# Editing a minibinder against a halobacterial polyketide cyclase family protein

The target is a polyketide cyclase / dehydrase and lipid transport protein from Halobacteria.

Target sequence: MNHIELFAEIDAPPAVVWEVLLEFDSYPEWNPFVRAIEGVPVEGERLRVRIRPPGSRAVTFRPKVTAIEENRRFVWQGRLGIPFAFDGYHEFHLEPIDGGKRTRLLHRETFRGALVPLLFDRERLERGFREMNEALGERAERRAAVEA

Starting binder sequence: MKTKREKLLETFFKLYKENPEESKEEFKEQKEENPDITLIGEEPKTEEEEIIYYMFMLYYDEFFLDEEDL

Predicted starting complex, target first:
Amino acid sequence: MNHIELFAEIDAPPAVVWEVLLEFDSYPEWNPFVRAIEGVPVEGERLRVRIRPPGSRAVTFRPKVTAIEENRRFVWQGRLGIPFAFDGYHEFHLEPIDGGKRTRLLHRETFRGALVPLLFDRERLERGFREMNEALGERAERRAAVEA
Amino acid sequence: MKTKREKLLETFFKLYKENPEESKEEFKEQKEENPDITLIGEEPKTEEEEIIYYMFMLYYDEFFLDEEDL
Repeated sequence: MNHIELFAEIDAPPAVVWEVLLEFDSYPEWNPFVRAIEGVPVEGERLRVRIRPPGSRAVTFRPKVTAIEENRRFVWQGRLGIPFAFDGYHEFHLEPIDGGKRTRLLHRETFRGALVPLLFDRERLERGFREMNEALGERAERRAAVEA
Repeated sequence: MKTKREKLLETFFKLYKENPEESKEEFKEQKEENPDITLIGEEPKTEEEEIIYYMFMLYYDEFFLDEEDL
């Protein structure tokens, strides 16, 4: 199974990380990978997401939210182009650590489709996810410092 | 031995023929959401070619394609 799975520890409570994650209007300010995101974060609704992977131009797609659990997980599923070509199952999971003062983020994407063997580039995708995780952490940590 | 480009186009033609109506719907949506994708080379002569060439250009950018890979 082709997937990217990264962990990060963030010096902010899950509720603060969650706030940053769902402040869609702010994404252009901080997120180097997800350049824009619009829509209602409710299971079954479609979002409008613009991504810019490292070294590539930006593309927009319309994933469906498949799970949302406040302060814990946000998941969507989308495809790029023709059905069954290249599908992604994108997950954010937040786990409280250090008595809820910090967060462990699991950021995962699972890829399926006929083009995955030709197009999957683990190193490039991991770099993009890592950059996003770092930016998310930095923003959440700054917010937590102000709110403390 | 087929190039990565040839395999990509061949796969697109196969997937399109297996699900032509859904592929047309996805193309319409993708074109609305990504109007800046431009075709390079010859103009498509059929709706099928238009869809396939567009999808090729959607994936062509540096994100997933590297001419040096074969």

All structures and binding effects here are computed, not measured.

## Round 1: L65W

What happens when L65, in the binder's tail, becomes a bulkier tryptophan?

Prediction: Predicted affinity is about unchanged. Leucine has no steady target contact, while tryptophan lies against target R124. Aromatic rings can stack on arginine, but this contact brings no evident benefit. The starting design remains the parent, the best design so far.

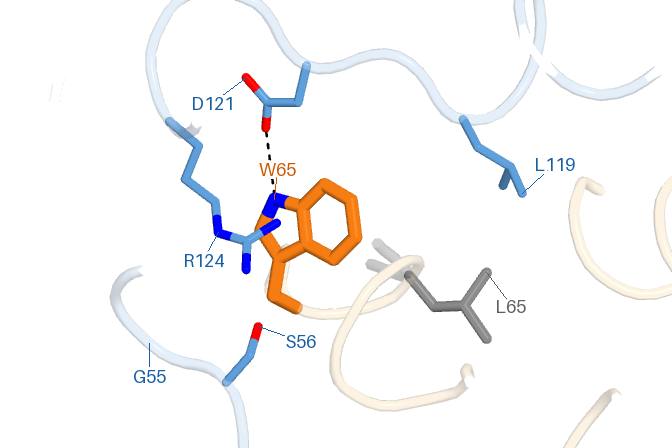
L65W near target S56, L119 and R124, with the old side chain gray, the new one orange and target residues blue. Dashes in these pictures mark polar contacts in a single prediction; some don't hold up in repeat predictions, and the text doesn't count them.

## Round 2: L39F

Does an aromatic ring at binder loop position 39 make a difference?

Prediction: The predicted effect is neutral, and the parent stays. Neither leucine nor phenylalanine keeps contact with the target, which probably explains the indifference, although binder D61 now touches target S56.

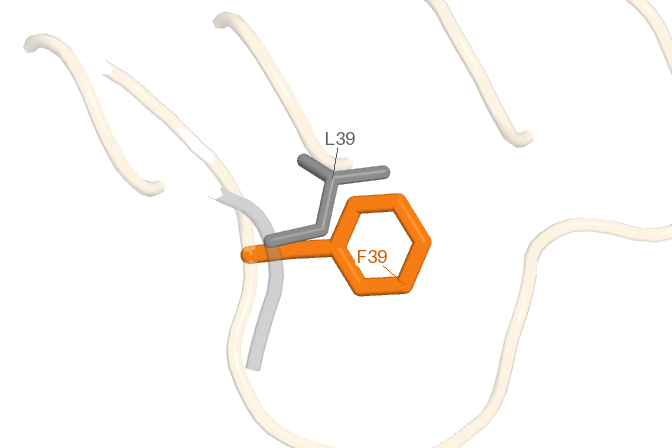
L39F, with no target residue close enough to draw.

## Round 3: L15F

How does the same substitution fare in the binder's first helix?

Prediction: Predicted affinity falls, so leucine stays. L15 nestles against target I82, F84 and A85, a hydrophobic stretch of loop. With phenylalanine, the binder cannot be placed confidently, perhaps because the rigid ring fits this patch poorly.

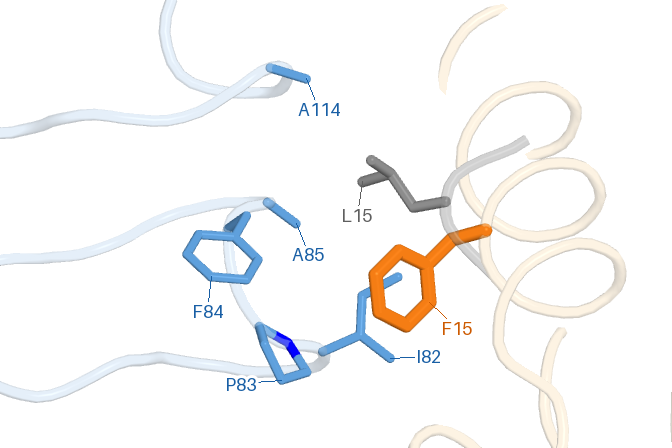
L15F beside target I82, F84 and A85.

## Round 4: S23N

What if S23, in the binder's second helix, grows into asparagine?

Prediction: The predicted effect is negative, and the edit is dropped. Serine only grazes target I82 and P83, yet the variant has no reliable pose. A larger polar group may crowd these nonpolar neighbors.

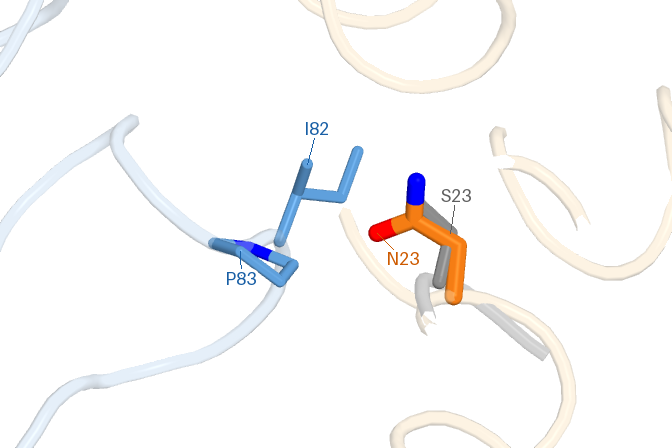
S23N beside target I82 and P83.

## Round 5: E29K

What does reversing the charge of binder E29, also in the second helix, do?

Prediction: It lowers predicted affinity, and the parent stands. Glutamate forms a salt bridge with target R46 and rests against target R62. Lysine leaves the binding mode uncertain, plausibly because it offers a positive charge to these arginines.

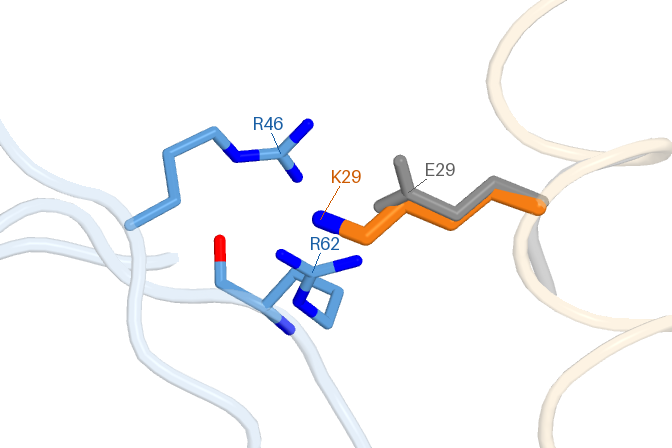
E29K overlaid on the parent's pose, near target R46 and R62.

## Round 6: Q30E

Binder Q30 comes next along the helix; what if its amide becomes an acid?

Prediction: Predicted affinity falls, so glutamine is retained. It lightly brushes target T60, F61, R79, L80 and G81, whereas the variant finds no convincing placement. The side chains have similar shapes, so burying a charge or losing a hydrogen bond donor may be the cost.

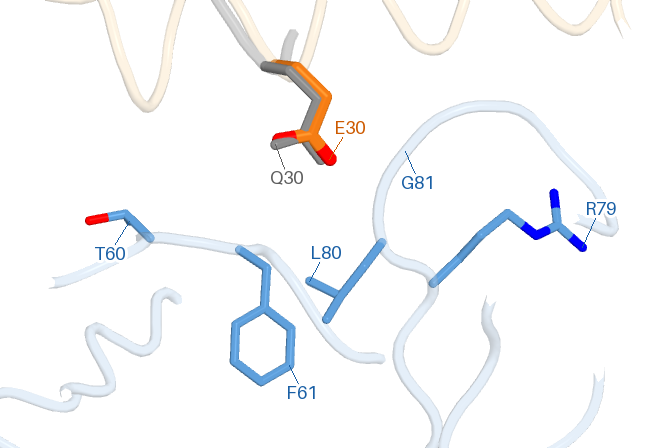
Q30E among target T60, F61, R79, L80 and G81.

## Round 7: K7L

How does leucine compare with lysine at position 7 of the binder's first helix?

Prediction: Predicted affinity holds level, and the parent is unchanged. Both residues lean on target L118, suggesting that lysine's hydrocarbon stem already does the job. New contacts from binder T11, S23 and D61 to target A114, I82 and S56, respectively, give no net advantage.

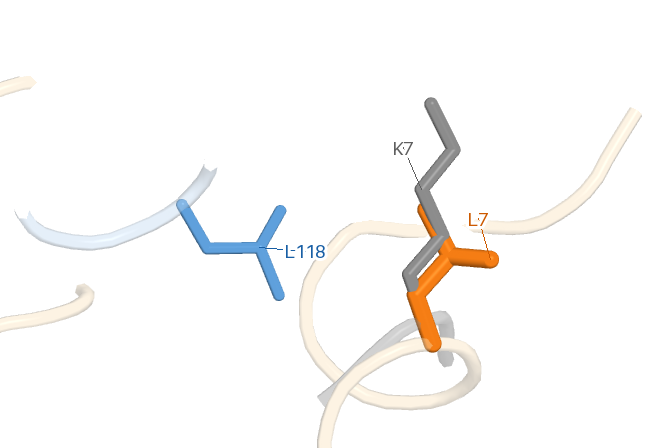
K7L beside target L118.

## Round 8: F12W

What follows from enlarging binder F12, in the first helix, to tryptophan?

Prediction: The edit has a negative predicted effect and is set aside. Phenylalanine sits against target I82 and L115. The variant lacks a dependable pose, possibly because the double ring is too large for that space.

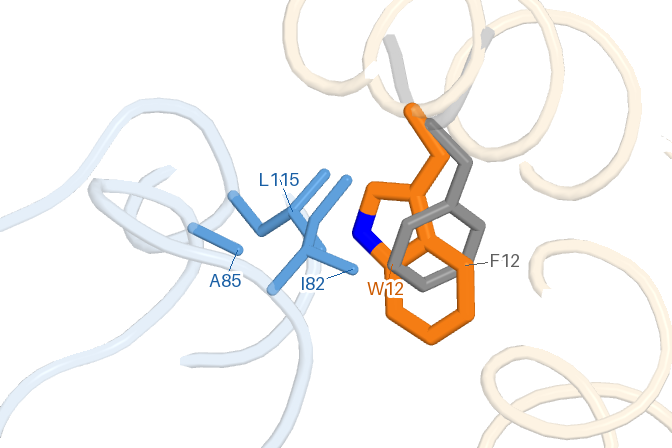
F12W near target I82, A85 and L115.

## Round 9: S23E

How does glutamate fare at position 23 of the binder's second helix?

Prediction: Predicted affinity falls, and serine stays. Its glancing approach to target I82 and P83 gives way to an uncertain complex. Like asparagine, glutamate probably brings too much bulk, and its charge is ill suited to these residues.

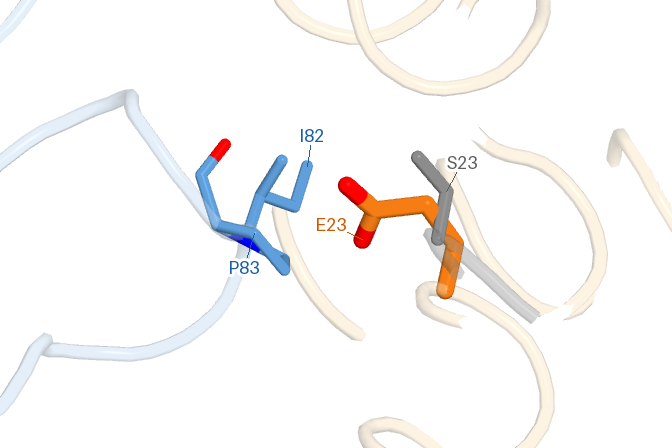
S23E beside target I82 and P83.

## Round 10: N19M

What if binder N19, in the loop after the first helix, becomes methionine?

Prediction: There is little change in predicted affinity, so the parent remains. Asparagine touches target F84, while methionine meets target I82 and P83. Binder S23, F27 and Q30 gain contacts as binder K4, L8 and F12 lose some, so the second helix's gains may cancel the first helix's losses.

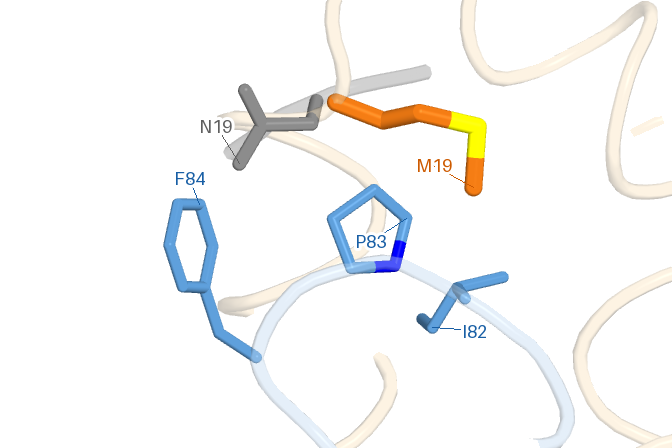
N19M near target I82, P83 and F84.

## Round 11: S23Y

What does an aromatic tyrosine do in place of binder S23?

Prediction: The predicted effect is negative, and serine is kept. Serine just reaches target I82 and P83, while tyrosine yields no trustworthy pose. An amide, an acid and a ring all fare worse here, pointing to size as the likely shared problem.

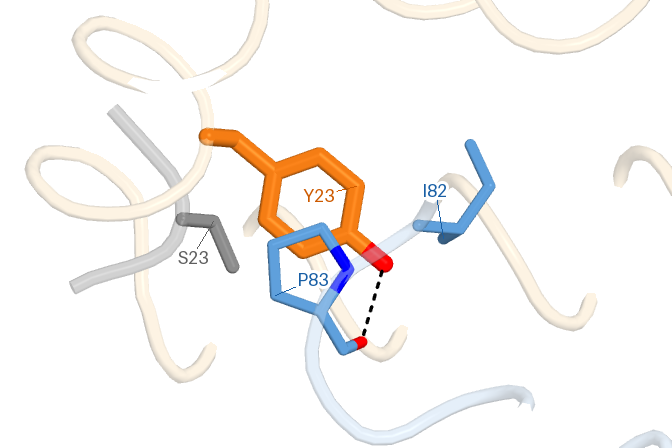
S23Y beside target I82 and P83.

## Round 12: L15D

What happens when L15, in the binder's first helix, becomes aspartate?

Prediction: Predicted affinity falls, and the edit is discarded. Leucine covers target I82, F84 and A85, but the variant cannot be positioned reliably. Together with L15F, this suggests that the patch needs both leucine's shape and its nonpolar character.

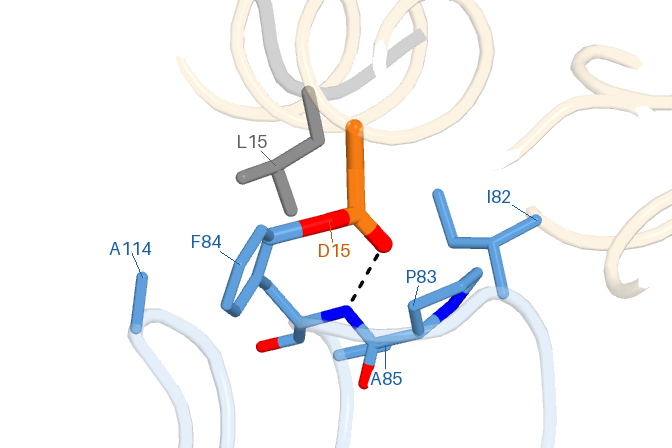
L15D beside target I82, F84 and A85.

## Round 13: N34T

How does threonine compare with binder N34, just beyond the second helix?

Prediction: Its predicted effect is negative, so asparagine stays. N34 lies against target T60, in a strand, and hydrogen bonds to its backbone. The variant's placement is unresolved, and threonine's shorter, branched side chain may be unable to make that bond.

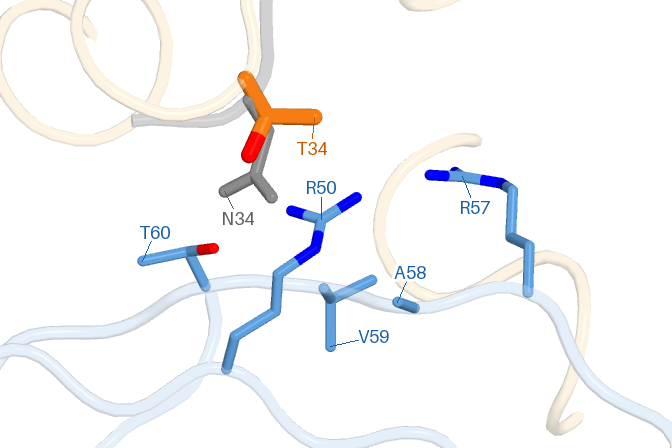
N34T overlaid on the parent's pose, near target A58, V59 and T60.

## Round 14: E62A

What if binder E62, at the end of the third helix, is trimmed to alanine?

Prediction: Predicted affinity rises sharply, and this variant becomes the parent. Glutamate hydrogen bonds to target R124 through its backbone, without forming a salt bridge. Alanine instead rests on target V59, and its backbone bonds to target S56.

Elsewhere, binder L8 reaches target L118 and binder E26 and Q30 reach target G81, while binder I37 leaves target R57. Replacing an unpaired charge with a methyl group suited to valine may let the binder settle more closely.

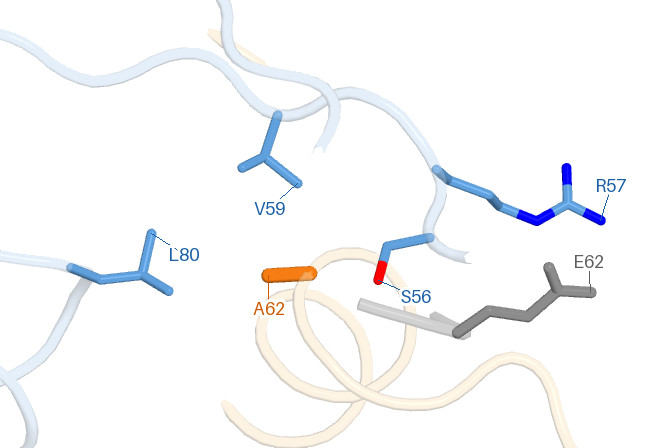
E62A with the old binder overlaid on the new pose, near target S56, R57, V59 and L80.

## Round 15: F63G

What comes of removing the side chain of F63, where the binder's tail begins?

Prediction: The predicted effect is positive, and the parent now carries E62A+F63G. Phenylalanine contacts target L80, F86 and L119, with a backbone hydrogen bond to target R124. Glycine merely skims target S56 and R124, so local contacts do not explain the gain.

Binder K4 gains a hydrogen bond to the backbone of target L118, and binder L8 and T11 reach target L119 and A114. Binder E26 leaves target G81, and binder Y59 loses a bond to the backbone of target F86. Glycine's flexibility may permit a better overall fit.

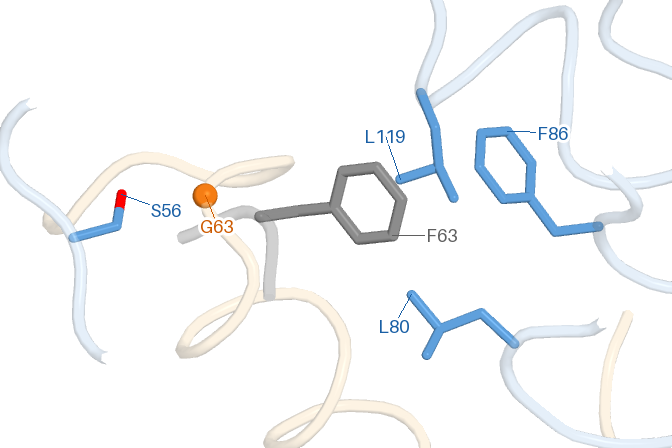
F63G near target S56, L80, F86 and L119.

## Round 16: E29K

How does the charge reversal at binder E29 play out in this parent?

Prediction: Predicted affinity stays about the same, and glutamate is retained. Lysine gives up the salt bridge to target R46 and the contact with target R62, finding no steady partner. Unlike in round 5, the rest of the interface may now be secure enough to absorb the loss.

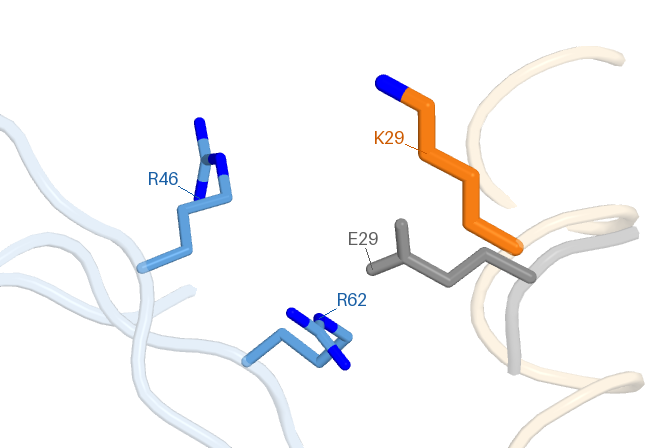
E29K near target R46 and R62.

## Round 17: F12L

What happens when F12, in the binder's first helix, shrinks to leucine?

Prediction: Predicted affinity rises, and the edit is carried forward. Leucine keeps phenylalanine's contacts with target I82 and L115, while binder Y59 gains target G81 and binder F64 gains target F111. Given the result with tryptophan, a smaller hydrophobic residue probably lets the surfaces approach more snugly.

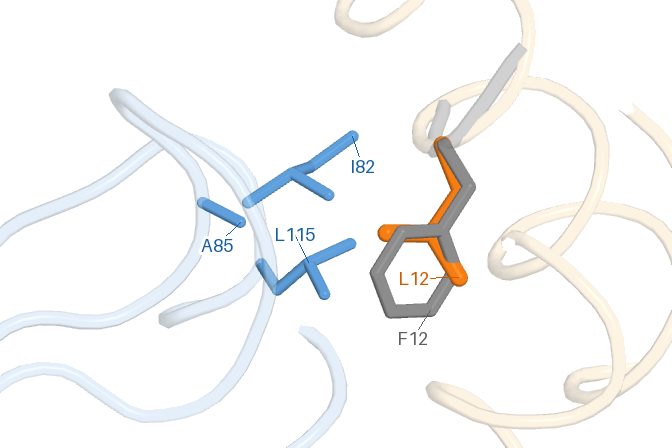
F12L near target I82, A85 and L115.

## E62A+F63G+F12L

The best design overall combines these edits. Its predicted binding is far better than the starting design's, and its interface is modelled with confidence.

Best binder sequence: MKTKREKLLETLFKLYKENPEESKEEFKEQKEENPDITLIGEEPKTEEEEIIYYMFMLYYDAGFLDEEDL

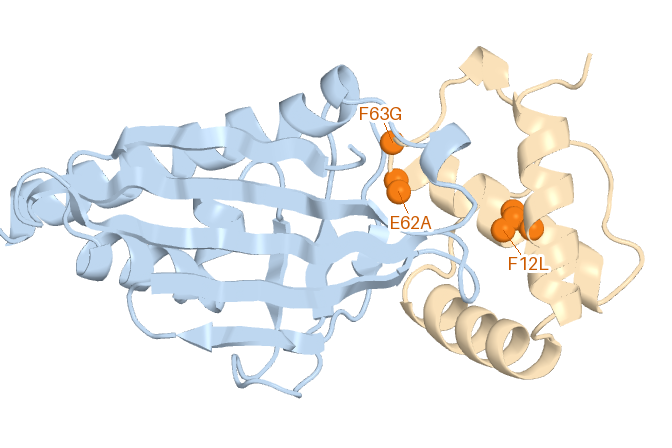
The whole complex, with the target pale blue, the binder pale orange and the E62A+F63G+F12L changes as orange spheres.

## What this target wants from a binder

The predictions favor hydrophobic cover for target L80 to F86 and A114 to L119, supplied by binder L8, L12, L15, M55, L58, Y59 and F64. Leucine is the best residue tried at binder positions 12 and 15; avoid aromatic rings at either, and aspartate at 15.

Among the binder's polar residues, they favor a small serine at 23 and the amides Q30 and N34, which in the best design hydrogen bond to the backbones of target G81 and T60. Avoid enlarging 23, making 30 acidic or shortening 34 to threonine. Binder E22 and E26 pair with target R79, and binder E33 with target R48 and R62, though no edit tests these acids. Binder E29 pairs with target R46, but its value depends on the parent.

Where the binder's third helix meets its tail, the predictions favor small residues: alanine at 62 against target V59, and glycine at 63. In the best design, binder F64 covers target L80, F86 and L119, which F63 once touched, suggesting that one well-placed ring serves this patch better than two adjacent ones.